User: The target is RcsF from Celerinatantimonas: MKKTLLVRSVLLTATFLLSACSSQDYQVKSNLDPHNIKEYFKTSGVQVMSPHELLTHNYKVIGTIEGDSCQEKSNQPPADIVHARVDILNKAANRHADAVVFAHCISFPADNVCLSSVSCFAKAVKLLDK

The starting binder is a nanobody: QVQLVESGGGLVQAGGSLRLSCAASRSIIIFLFMGWYRQAPGKQRELVADIWYNGSTDYADSVKGRFTIARDNAKNTAYLQMNSLKPEDTAVYYCNALVVDDDGRELWGQGTQVTVSS

Co-folded model of the target and the binder:
Amino acid sequence: MKKTLLVRSVLLTATFLLSACSSQDYQVKSNLDPHNIKEYFKTSGVQVMSPHELLTHNYKVIGTIEGDSCQEKSNQPPADIVHARVDILNKAANRHADAVVFAHCISFPADNVCLSSVSCFAKAVKLLDK
Amino acid sequence: QVQLVESGGGLVQAGGSLRLSCAASRSIIIFLFMGWYRQAPGKQRELVADIWYNGSTDYADSVKGRFTIARDNAKNTAYLQMNSLKPEDTAVYYCNALVVDDDGRELWGQGTQVTVSS
Repeated sequence: MKKTLLVRSVLLTATFLLSACSSQDYQVKSNLDPHNIKEYFKTSGVQVMSPHELLTHNYKVIGTIEGDSCQEKSNQPPADIVHARVDILNKAANRHADAVVFAHCISFPADNVCLSSVSCFAKAVKLLDK
Repeated sequence: QVQLVESGGGLVQAGGSLRLSCAASRSIIIFLFMGWYRQAPGKQRELVADIWYNGSTDYADSVKGRFTIARDNAKNTAYLQMNSLKPEDTAVYYCNALVVDDDGRELWGQGTQVTVSS
């Protein structure tokens, strides 16, 4: 798989897709299933820190990152915080963050695109004492 | 219990200015950041600006150069100076802060209406 989304770069053999990760369990016959993709991003080097932990470091603020989860069809699992936070970690890695501090999440009612939707926010930083 | 008490806001003509304040009810609490989100009718809540304990600031692109955020750590108060206001700045503005503790408690103010008329 090419990197059509960050997750596709390891064709060799590995997703989408982004779609709620539980639905990937039903579809996966590809080299890149959602669980393997999550495992790759867990090892990306972006740490999750508490506010107290972050204050023990010297850091530079990168900004706020929004991550999203969307259930597009009724036969997919509902949107959830876990998938929204995985989206945060992917975006943080793309912005070369060293750490994130998770903040609030918001659930939305159905709209034209999503039957359920969750957006989560995190603050991303670069550590200066690394 | 710590509460965020907001003040400021109101109705102003385009091109005008407003200053929002957000004060913590207790001065001994440390916040990693304080800031504002806003939500217009039919839109998602979006970050406006925040200011961090280390003095760093972050601004939404739509407000850069027009809004300035500051904090007084001794008073646990943040201020948002909003200049050159546009009708698209009309929204409810919510003060937001993250407590420095092991649980990372996030606090919200009650919201303040800002209305910018043409």

Where do they meet?

Expert: The site spans a helical patch of the target (Pro51, His52, Leu54, Leu55) and strands carrying Tyr59, Val61, Gly63, Thr64, Val101 to His104 and Lys123. Numbering runs sequentially along each chain, without an antibody scheme. All structures and binding outcomes here are computed predictions, not experimental measurements.

User: What does Phe33Leu + Val99Leu do to the binder?

Expert: It ranks about the same, so the starting sequence remains the working design. In CDR1, Leu33 lies against target Lys123 as phenylalanine does, while CDR3 position 99 only grazes target Pro51 either way. Binder Tyr37 gains a hydrogen bond to Lys123, with no net benefit. An aromatic ring at 33 seems dispensable.

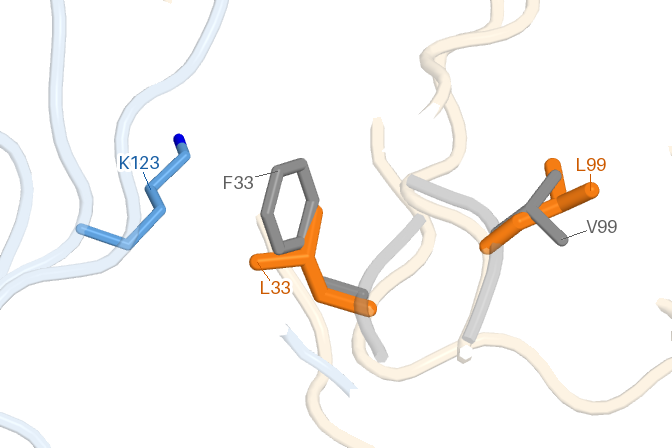
Phe33Leu + Val99Leu with target Lys123; close-ups show old side chains in gray, new ones in orange and target residues in blue. In every panel, a dashed line is a polar contact in that particular model; only those that persist from model to model count as bonds in the text.

User: And Phe33His + Asp101Glu?

Expert: This variant ranks far worse. His33 still meets target Lys123, while CDR3's Glu101 loses the aspartate's faint contact with target Pro51 and His52. Histidine may be too polar to pack along the lysine's carbon chain, but either substitution could be responsible.

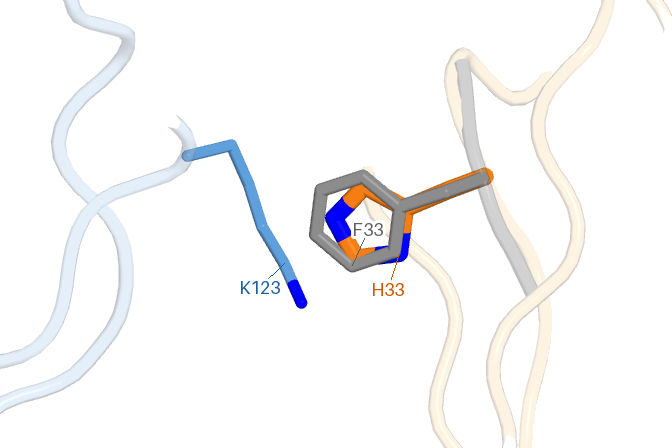
Phe33His beside target Lys123.

User: What about Leu32Phe + Ser56Arg?

Expert: The pair ranks far worse, and no reliable binding arrangement emerges. CDR1's Leu32 normally nestles among target Pro51, Leu54, Leu55 and Val101, and CDR2's Ser56 rests on target Val61. Either larger replacement might crowd its site.

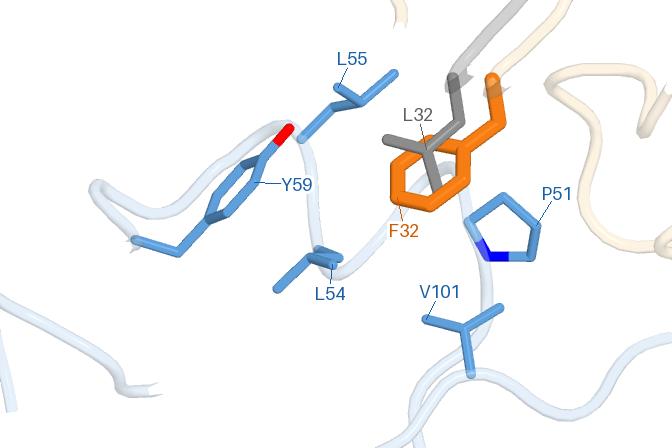
Leu32Phe with target Pro51, Leu54, Leu55, Tyr59 and Val101.

User: How does Leu32Met + Asp102Tyr fare?

Expert: It ranks worse. Met32 keeps target Pro51, Leu54 and Leu55 but loses Val101. In CDR3, Tyr102 settles against target His52, which the aspartate only brushes. Leucine's branched shape may fill the hydrophobic patch better, though the tyrosine could also carry a cost.

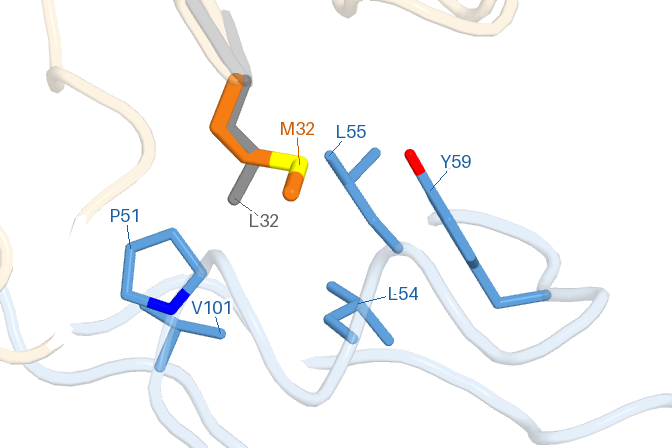
Leu32Met with target Pro51, Leu54, Leu55, Tyr59 and Val101.

User: What happens with Asn54Trp + Asp58Phe in CDR2?

Expert: The result ranks far worse. Trp54 contacts target Leu55 and Tyr59 but gives up the asparagine's hydrogen bond to the Tyr59 backbone. Phe58 leans on target Gly63, which the aspartate scarcely reaches, and binder Ser56 loses target Val61. Added hydrophobic contact seems a poor trade for that bond.

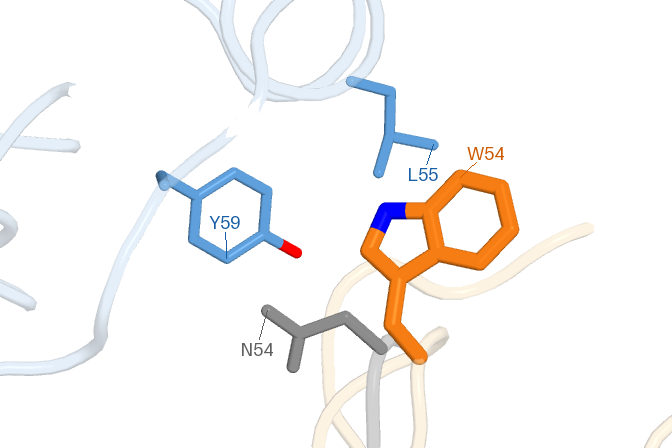
Asn54Trp beside target Leu55 and Tyr59.

User: And Ile30Arg + Asp58Glu?

Expert: This one ranks better and becomes the working design. Longer than aspartate by one carbon, Glu58 contacts target Val61 and Gly63, hydrogen-bonds to Thr64's backbone and side chain, and forms a salt bridge with Lys123. CDR1 position 30 stays peripheral, with arginine skimming target His52 and Leu55. The glutamate is the likelier contributor, although it is not tested alone.

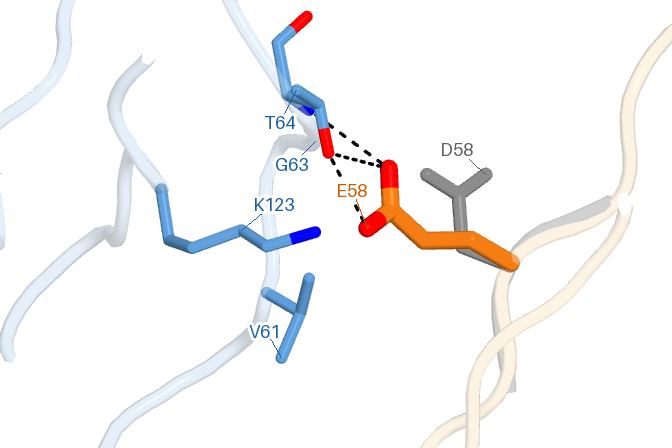
Asp58Glu with target Val61, Gly63, Thr64 and Lys123, the old binder overlaid on the new pose.

User: What comes of Asn54Phe + Glu106Tyr?

Expert: It ranks far worse than the new working design, and the binder shifts. Phe54 touches target Leu55 and Tyr59 without the backbone hydrogen bond. CDR3's Tyr106 stays against target Ala103 and His104 but loses the glutamate's hydrogen bonds to His104's backbone and side chain. Those polar links probably help position the binder.

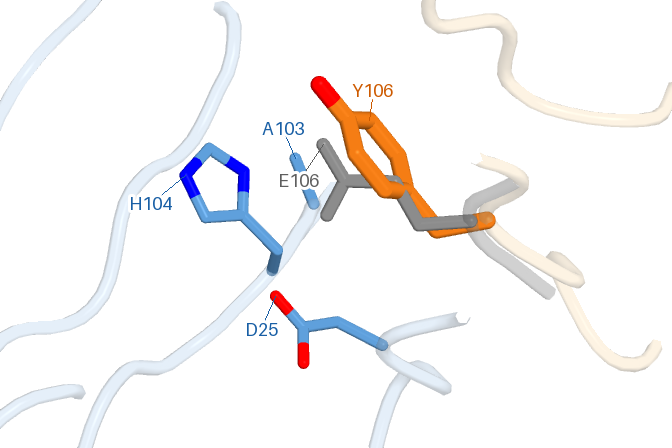
Glu106Tyr with target Asp25, Ala103 and His104, the old binder overlaid on the new pose.

User: How about Phe33Glu + Leu98Val?

Expert: That also ranks far worse. Glu33 gains a salt bridge to target Lys123, and CDR3's Val98 keeps leucine's contact with target Pro51. However, the binder moves: its Glu58 loses Val61 and the Lys123 salt bridge, and its Val100 loses Pro51. Another acid may simply compete for a lysine already paired with binder Asp50 and Glu58.

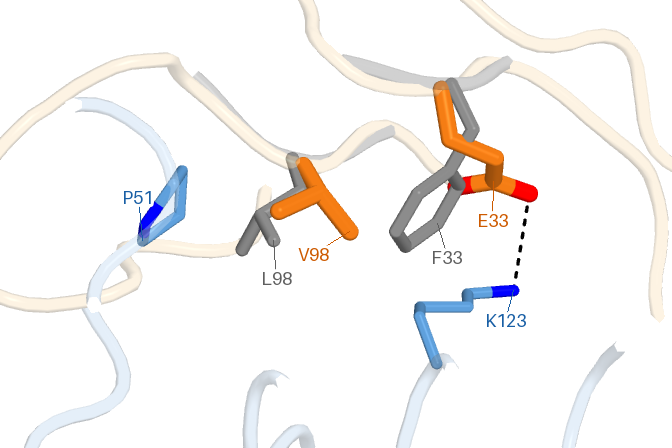
Phe33Glu + Leu98Val with target Pro51 and Lys123, the old binder overlaid on the new pose.

User: And Phe33Arg + Leu98Ile?

Expert: The variant ranks far worse, with its placement too uncertain to read contacts. Arginine would put positive charge beside target Lys123, and isoleucine's branching near the backbone might fit poorly against target Pro51.

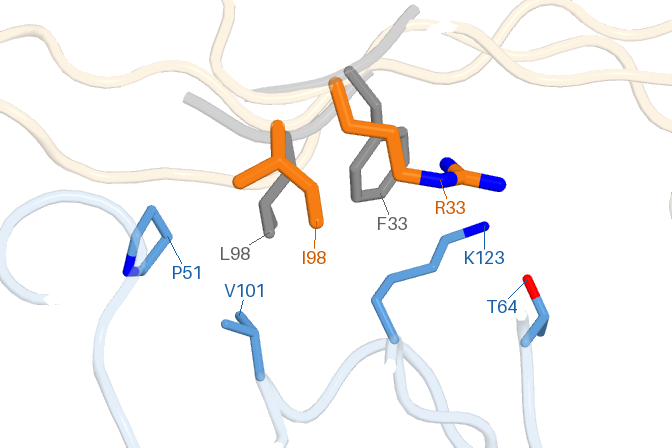
Phe33Arg + Leu98Ile, overlaid on the earlier pose, with target Pro51, Thr64, Val101 and Lys123.

User: What does Phe33Pro + Ser56Ile give?

Expert: It ranks far worse and has no dependable pose. Proline could distort CDR1 and remove the packing on target Lys123, while isoleucine might crowd target Val61.

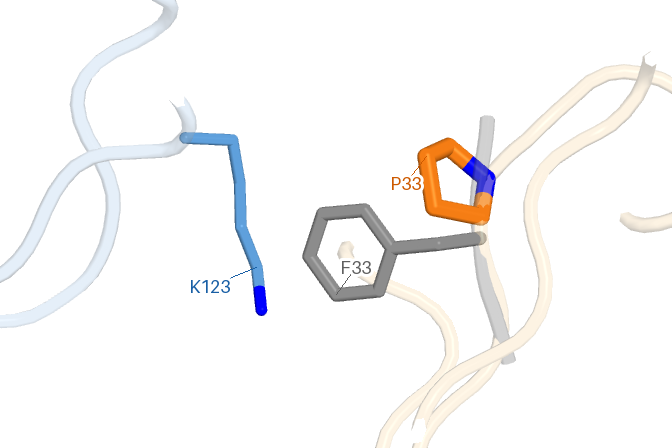
Phe33Pro, overlaid on the earlier pose, beside target Lys123.

User: What about Phe33Lys + Asp50Gly?

Expert: Again the pair ranks far worse, and the predictions cannot place it convincingly. Glycine removes CDR2 Asp50's salt bridge to target Lys123, while Lys33 brings a like charge close by. Both plausibly hurt.

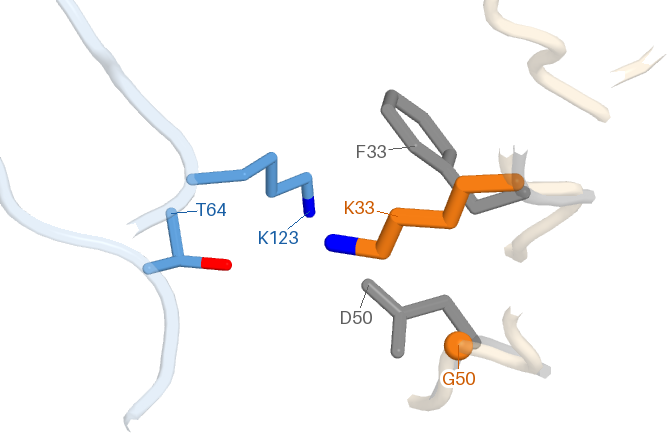
Phe33Lys + Asp50Gly, overlaid on the earlier pose, with target Thr64 and Lys123.

User: And Asn54Ala + Leu98Pro?

Expert: This ranks far worse, with no trustworthy docking. Alanine cannot supply the side-chain hydrogen bond to target Tyr59's backbone, and proline may bend the start of CDR3 where leucine meets target Pro51.

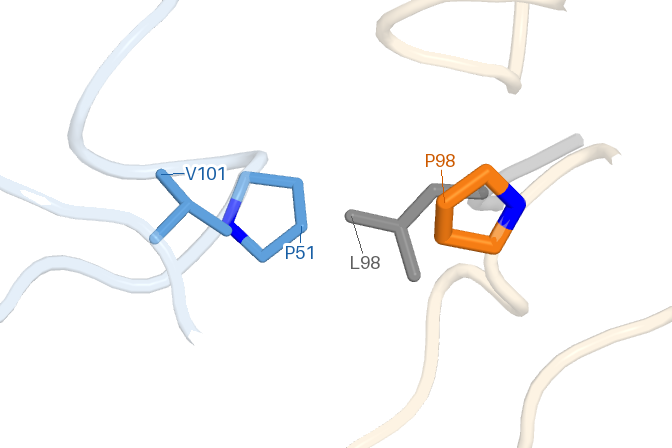
Leu98Pro, overlaid on the earlier pose, with target Pro51 and Val101.

User: How does Leu98Phe + Val100Trp fare?

Expert: It ranks far worse, and the pose changes. Phe98 extends beyond target Pro51 to Val101 and Ala103, but Trp100 keeps only Leu55, losing the valine's contacts with Pro51 and His52. Together the rings may be too bulky to seat CDR3 against the helix.

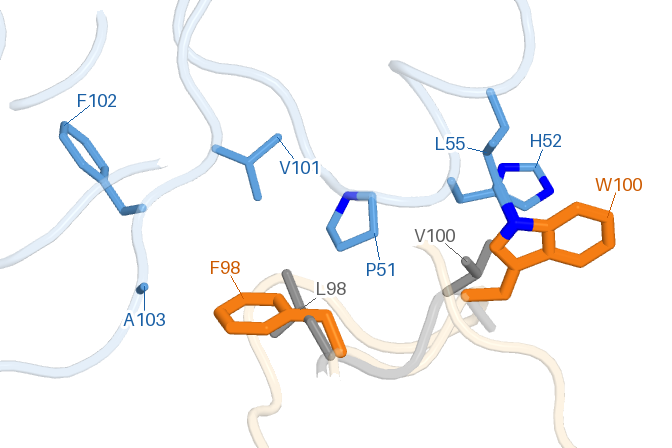
Leu98Phe + Val100Trp with target Pro51, His52, Leu55, Val101, Phe102 and Ala103.

User: What happens with Ser56Gly + Leu98Lys?

Expert: The ranking is about level, so the working design stands. Lys98 retains target Pro51 and hydrogen-bonds to the backbone of target Phe102. Gly56 nearly loses target Val61, and binder Glu58 trades packing on Val61 for Thr64. Gains and losses may cancel.

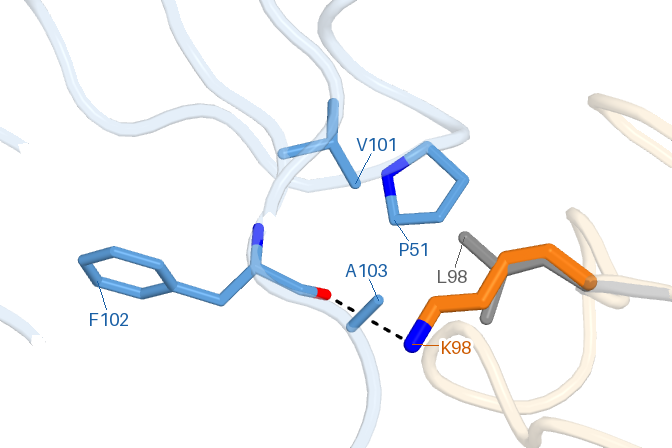
Leu98Lys with target Pro51, Val101, Phe102 and Ala103.

User: And Ser56Asp + Leu98Met?

Expert: This variant ranks better and becomes the working design. Asp56 keeps the serine's contact with target Val61 and adds a hydrogen bond to its backbone, although binder Glu58 loses touch with that valine. Met98 holds target Pro51 and also reaches Val101 and Ala103, as phenylalanine does, but with a flexible chain that may fit more easily. Either substitution, or both, could explain the gain.

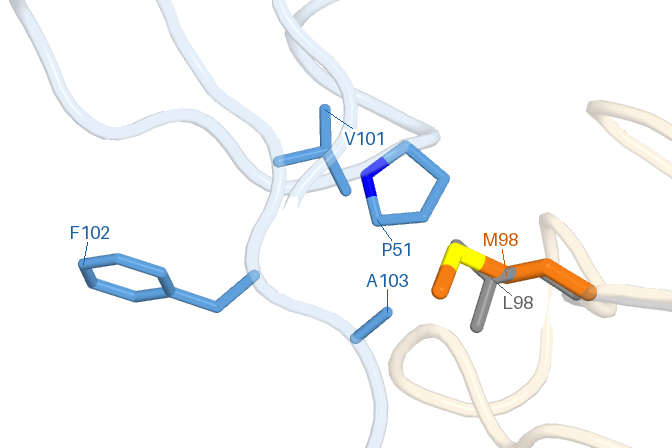
Leu98Met with target Pro51, Val101, Phe102 and Ala103.

User: Which design is best overall?

Expert: The one carrying Ile30Arg + Ser56Asp + Asp58Glu + Leu98Met, which ranks far better than the start and has a confidently predicted interface: QVQLVESGGGLVQAGGSLRLSCAASRSIIRFLFMGWYRQAPGKQRELVADIWYNGDTEYADSVKGRFTIARDNAKNTAYLQMNSLKPEDTAVYYCNAMVVDDDGRELWGQGTQVTVSS

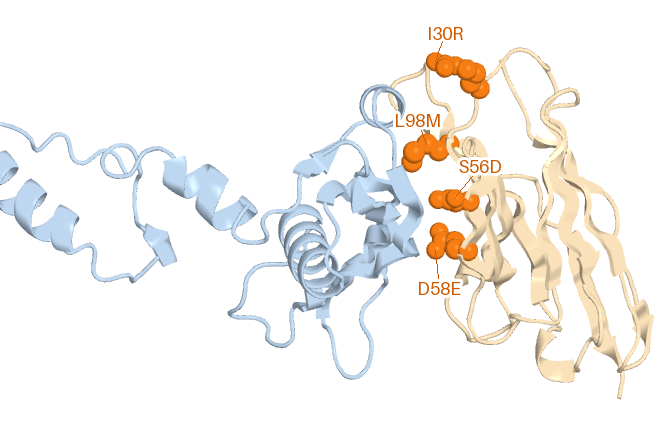
The final complex, with the target pale blue, the binder pale orange and side chains that differ from the start as orange spheres.

User: So what does this target want from a binder?

Expert: The predictions favor moderately sized hydrophobic side chains around the target's helix: binder Leu32, Val100 and a flexible Met98. Along the strands they favor hydrogen-bonding partners, with binder Asn54, Asp56, Glu58 and Glu106 engaging target Tyr59, Val61, Thr64 and His104, respectively. Target Lys123 suits the acids Asp50 and Glu58, with phenylalanine or leucine at binder position 33. Binder Trp52, Tyr53, Tyr37, Gln44 and Trp108 also supply packing, but are never varied.

The predictions disfavor charge, histidine or proline at binder position 33, aromatics in place of the hydrogen-bonding residues, and extra bulk at 32 or 100. At 98, variants with valine, isoleucine, proline or phenylalanine all rank far worse. Because every substitution comes paired with another, these preferences for individual positions remain inferences.